Side-chain changes in a minibinder against a Bacteroidota transposase

A phenylalanine near the end of a target helix was the most distinctive residue of this site, its ring lying between two helices of a 92-residue minibinder. The target was a transposase from Bacteroidota, or possibly one domain of it. All structures and effects on binding described here were computed rather than measured.

Target sequence: MSTNRRKFSKEFKAKVVLESLKEREPLEVLAKKYELSPTQISTWKALALKNFGNVFSTDPSEAKKDGVG

Starting binder: SEAAEEAIEILEDIIKRPKGPKASKRRALLILAALAMLIEAFPADYAKLIRKIRRVKRILKKSKKLPKKIVKEILKGMEKVERILKRKLAQQ

Computed backbone of the complex, before any changes:
Amino acid sequence: MSTNRRKFSKEFKAKVVLESLKEREPLEVLAKKYELSPTQISTWKALALKNFGNVFSTDPSEAKKDGVG
Amino acid sequence: SEAAEEAIEILEDIIKRPKGPKASKRRALLILAALAMLIEAFPADYAKLIRKIRRVKRILKKSKKLPKKIVKEILKGMEKVERILKRKLAQQ
Repeated sequence: MSTNRRKFSKEFKAKVVLESLKEREPLEVLAKKYELSPTQISTWKALALKNFGNVFSTDPSEAKKDGVG
Repeated sequence: SEAAEEAIEILEDIIKRPKGPKASKRRALLILAALAMLIEAFPADYAKLIRKIRRVKRILKKSKKLPKKIVKEILKGMEKVERILKRKLAQQ
């Protein structure tokens, strides 16, 4: 009876990502509120950055070109 | 559309009260990415969003609270969002 897969609109994903970026509550609490896992929210953040493009070409790990950045 | 406007408000707050330069850059870029997702997925008042983005860009350009390199990177992201908005506006 429960859906095999919840369908999430891009607007919903973006709203959840935005709410997580306010940092008003732990990610686990936010995820539970929407019946999501923290991993789903983290995945949506990563996907959002990828789809936004690589204008900066900066994943979390690439802040330095070598040397101190 | 309310989410898109809220995203810009959060971005403005980050710029006015940054916590740390790299963390603030990452949060700002994530917000811009989320805003781009909203613009692609849902109709919005694109002219209003353009005006709000431009206002925040002016605030960022005048700010001394973030290193110039980080300001430039955030501005590049904001300009990308503005281009998307202008394209959407022209399609109406």

That ring, target F52, met binder L32, A33 and A36 on helix 2 and K80 and V81 on helix 4. Binder helices 1 and 2 also covered target L18 and L21, beside salt bridges to target K22 and E23. Each candidate was made by mutating the working design, meaning the best binder so far.

The first candidate combined R27->W and M37->F on helix 2. The arginine had made a salt bridge to target E23 and a hydrogen bond to the backbone of target L21, while the methionine had touched target A48. The pair ranked far worse. No reliable pose emerged, so lost polar contacts and added bulk were only possible causes, and neither mutation could be blamed alone.

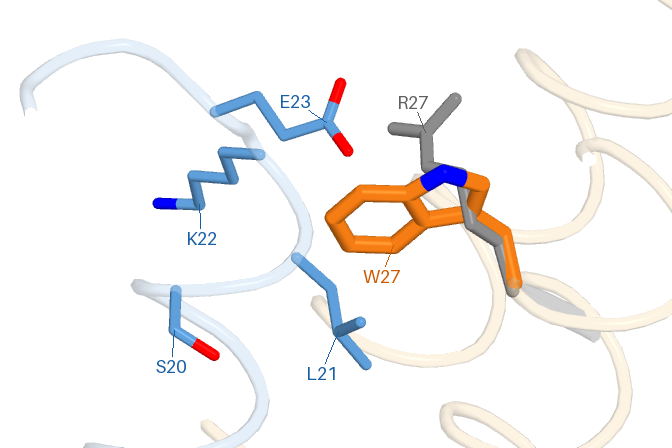
R27->W laid onto the earlier pose, with the old side chain gray, the new one orange and target S20, L21, K22 and E23 blue. In every panel, a dashed line is a polar contact in that particular model; the description keeps to bonds found in a majority of the models.

R26->Y replaced a helix 2 arginine that only grazed target L49. The modelled interaction stayed about as strong. The tyrosine settled against that leucine while binder A3 lost contact with target K15, and the mutation was not kept.

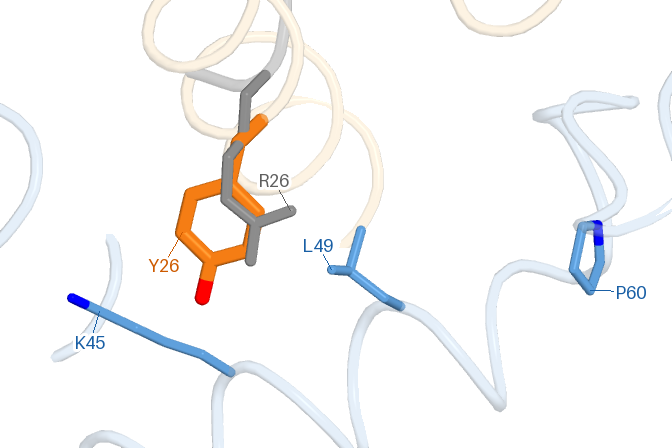
R26->Y with target K45, L49 and P60.

On helix 4, K80->F changed a lysine that lay against target F52 and V55 and hydrogen-bonded to the backbone of the former. This candidate ranked about level with the start and was set aside. The ring kept both nonpolar contacts but could not donate the hydrogen bond, which suggested that the bond was dispensable.

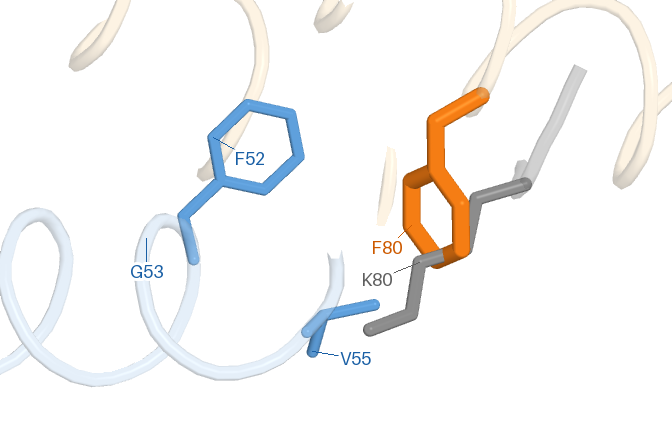
K80->F with target F52, G53 and V55.

I10->L altered a helix 1 isoleucine that rested on target K22. It outperformed the start in silico and became the working design. The leucine reached target L21 as well as K22, although binder K80 lost its hydrogen bond. Leucine branches one carbon farther from the backbone than isoleucine, which probably placed the same bulk closer to this nonpolar patch.

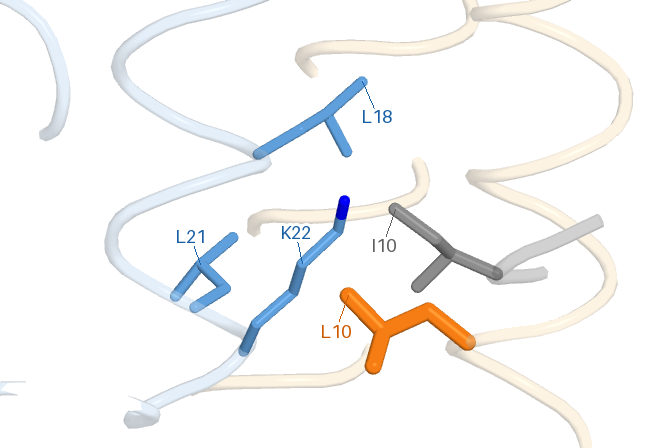
I10->L with target L18, L21 and K22.

Next came I31->V on helix 2 with K76->R on helix 4. In the working design, the isoleucine touched target L18 and the lysine had no stable partner. The modelled interaction got stronger, and both mutations were carried forward. The valine contacted target L18 and L21, while the arginine made no lasting contact. Binder A41 also gained target E11, and binder A34 lost target A14. A better fit for the smaller valine was plausible, but neither mutation was tested alone.

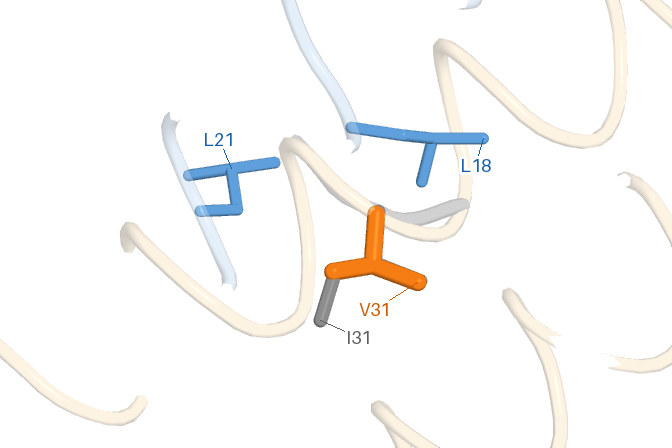
I31->V with target L18 and L21, the old binder laid onto the new pose.

A7->M and A34->M lengthened two alanines, the first resting on target L18 from helix 1 and the second skimming target A14 and V17 from helix 2. This candidate underperformed in silico by a wide margin. Both methionines met the same partners, but binder V31 lost target L18 and binder A41 lost target E11. One or both long side chains may have wedged the helices away from the target.

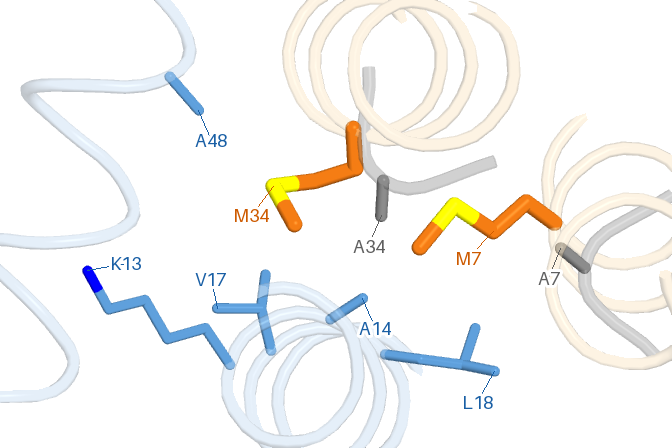
A34->M and A7->M with target K13, A14, V17, L18 and A48.

R76->W put a large ring on helix 4 where the arginine had no regular contact. The ranking hardly moved, and arginine stayed. The tryptophan only brushed target V55, probably burying too little surface to matter.

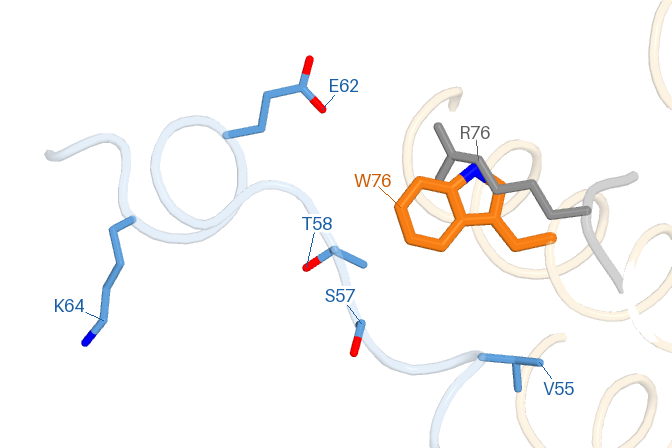
R76->W with target V55, S57, T58, E62 and K64.

Its neighbor was changed by G77->Y, at a glycine in marginal contact with target F52 and N54. The modelled interaction got weaker. The tyrosine lay against target F52, but binder K80 shifted from that ring to target F56. The new side chain may have displaced an existing contact more than it added one.

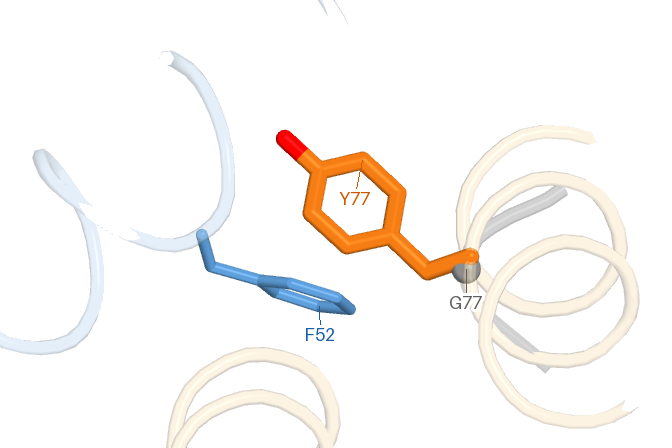
G77->Y with target F52, the old binder laid onto the new pose.

Farther along helix 4, R83->Y replaced an arginine with no consistent target partner. The candidate ranked about the same and was not retained. Both the tyrosine and binder K80 touched target F56, so extra contact with this loop residue seemed to be worth little.

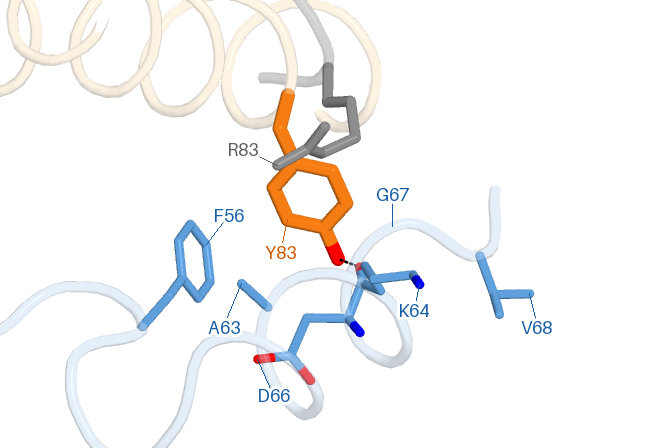
R83->Y with target F56, A63, K64, D66, G67 and V68.

V31->G removed the helix 2 side chain lying against target L18 and L21. It ranked worse than the working design. Glycine hardly reached either leucine, probably leaving a gap, and its flexibility may also have loosened the helix.

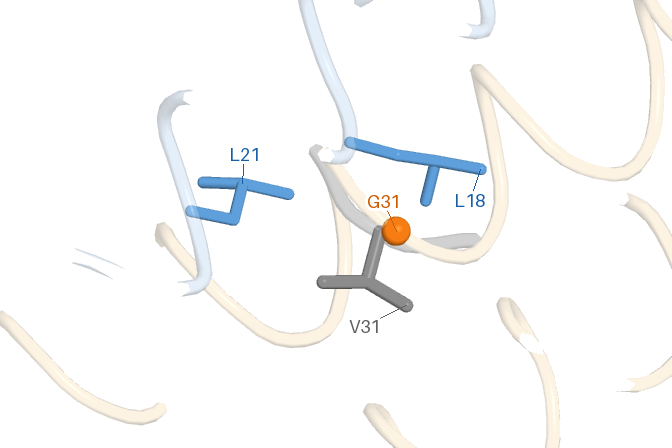
V31->G with target L18 and L21.

Near the start of helix 1, A4->M changed an alanine that had no persistent contact with the target. Performance in silico was essentially unchanged, and alanine was kept. The methionine found no partner either, as expected for a position outside the interface.

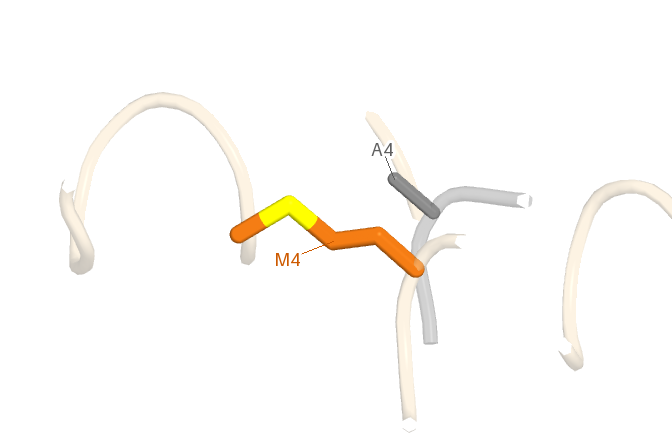
A4->M, with no target residue close enough to draw.

L38->N made a helix 2 position polar where leucine had touched target A14. The modelled interaction held roughly steady, so leucine remained. The asparagine kept that contact and added a hydrogen bond to the alanine's backbone. Binder M37 and A41 gained contacts while binder R27 and V31 lost some, and these shifts may have cancelled out.

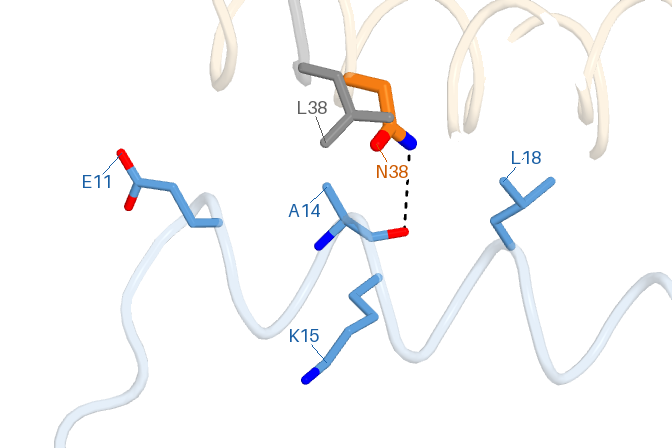
L38->N with target E11, A14, K15 and L18.

R27->L was paired with R83->V. The first arginine had engaged target L21 and E23, including the hydrogen bond and salt bridge, while the second had no fixed partner. The candidate ranked about even and was not adopted. The leucine touched only target L21, the valine stayed free, and binder M37, L38 and F42 picked up contacts. The polar bonds from position 27 were apparently not essential, at least in this pairing.

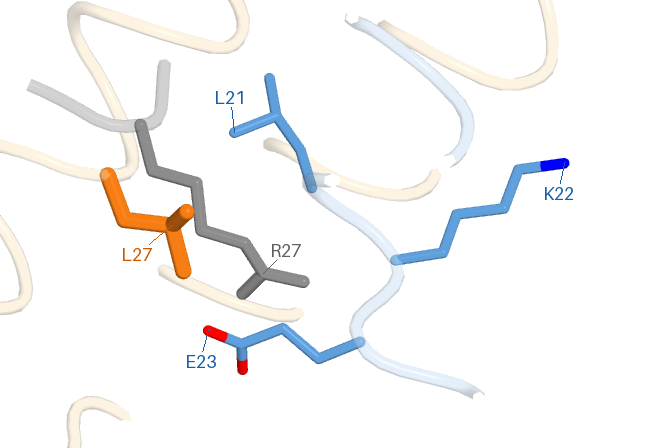
R27->L with target L21, K22 and E23.

L10->A shortened the helix 1 leucine that spanned target L21 and K22. The modelled interaction got much weaker. Alanine held on to neither residue, and binder R27 lost some of its contact with target E23. Together with the isoleucine comparison, this suggested that position 10 needed both reach and a suitable shape.

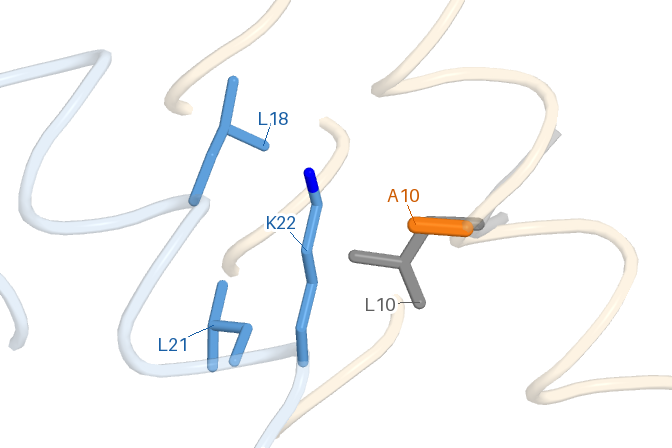
L10->A with target L18, L21 and K22.

K19->E and L38->A came together, changing a loop lysine at the fringe of target E23 and the helix 2 leucine on target A14. The pair underperformed in silico. The glutamate had no stable contact, the alanine scarcely reached its partner, and binder V31 lost target L18. Charge repulsion or lost nonpolar surface could have been responsible, but their effects were not separated.

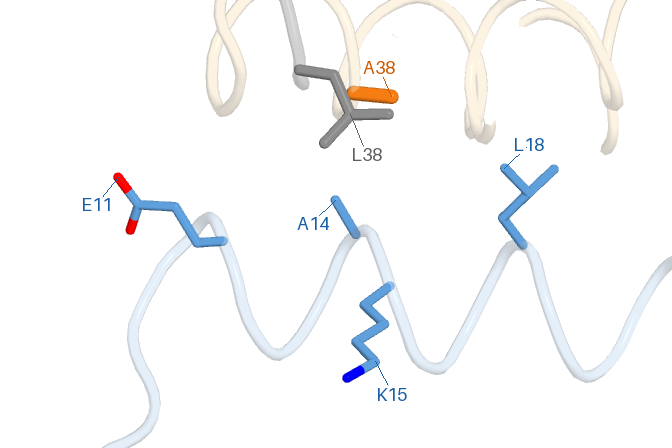
L38->A with target E11, A14, K15 and L18.

M37->W enlarged a helix 2 methionine that by then lay against target K10 and A14. It ranked neither better nor worse, and methionine stayed. The tryptophan spread across target K13, A14, L47 and A48, while binder R27 lost some contact with target L21. There appeared to be room for a large ring here, but no net reward.

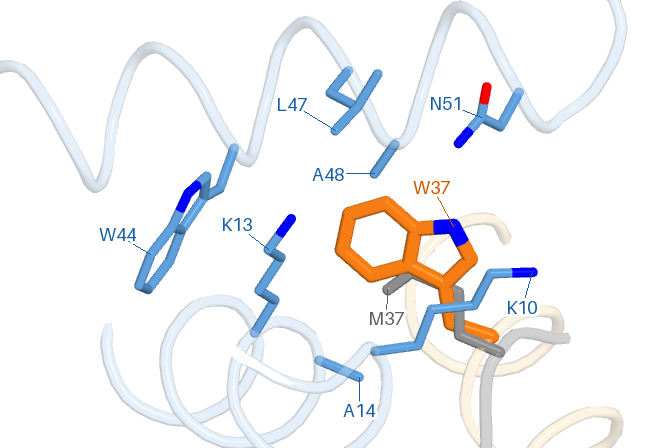
M37->W with target K10, K13, A14, W44, L47, A48 and N51.

In the loop after helix 2, F42->E replaced a phenylalanine that leaned on target E11. This candidate ranked better and became the working design. The new glutamate sat close to target E11, a like-charge pairing that did not explain the gain. Binder A3 and L38 gained contact with target K15, and binder A34 with target A14, so removing the ring may have let the helices settle more closely.

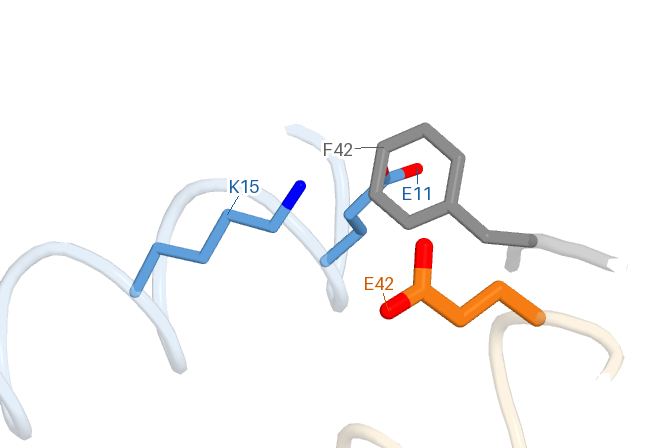
F42->E with target E11 and K15.

A34->P changed the helix 2 alanine now nestled against target A14 and L18. It ranked far worse. Proline kept both contacts and added target V17, but binder R27 lay less closely on target L21 and E23, and binder A41 lost target K10. Proline cannot donate a backbone hydrogen bond, so it probably distorted the main interface helix.

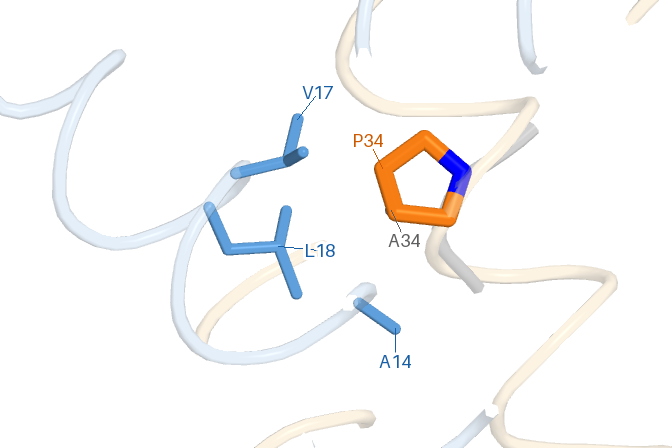
A34->P with target A14, V17 and L18.

M37->Y replaced the methionine touching target K10 and A14. The modelled interaction weakened. The tyrosine met target K10 and A48 and hydrogen-bonded to target N51, but left target A14, while binder A41 lost target K10 and binder K80 lost a hydrogen bond it had regained to target F52. Size alone was an unlikely cause, since tryptophan had been tolerated. Covering target A14, as methionine and tryptophan both did, may have mattered more.

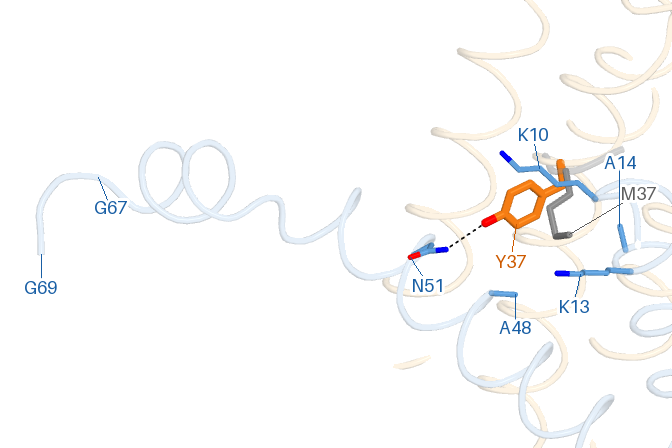
M37->Y with nearby target residues including K10, K13, A14, A48 and N51.

The best design overall carried I10->L, I31->V, K76->R and F42->E. It ranked far better than the start, and its interface was predicted with confidence.

Final binder: SEAAEEAIELLEDIIKRPKGPKASKRRALLVLAALAMLIEAEPADYAKLIRKIRRVKRILKKSKKLPKKIVKEILRGMEKVERILKRKLAQQ

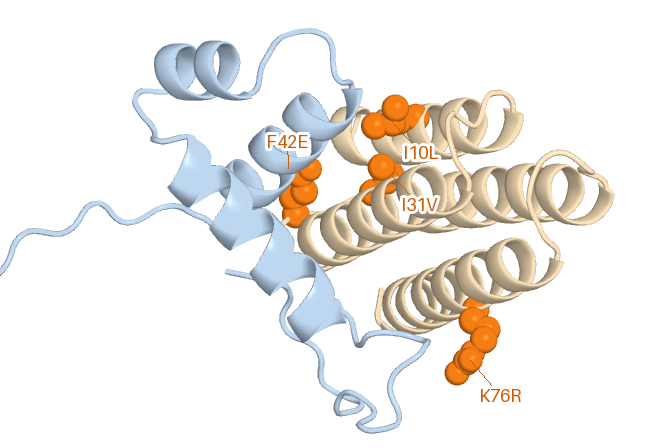
The final complex, with the target pale blue, the binder pale orange and side chains that differ from the start as orange spheres.

For this target, the predictions favored closely fitted aliphatic side chains over target L18 and L21. Binder position 10 did best with leucine, and position 31 did better with valine than with glycine, though valine's advantage over isoleucine was seen only alongside K76->R. Alanines at binder positions 7 and 34 suited the close approach of the helices. Binder L30 bridged target L21, K45 and L49, and binder L32, A33, A36 and V81 surrounded target F52, although none of these was varied.

At the edges, the final model kept salt bridges from binder E6 to target K22 and from binder K19 and R27 to target E23, yet nonpolar replacements were tolerated at binder positions 27 and 80. Glutamate was favored over phenylalanine at binder position 42, for uncertain reasons. The predictions argued against stripping the side chain at binder position 10 or 31, proline at 34, and tyrosine at 37 or 77, as well as the pairs A7->M with A34->M, R27->W with M37->F, and K19->E with L38->A. No added aromatic ring improved predicted binding, even when it made new contacts.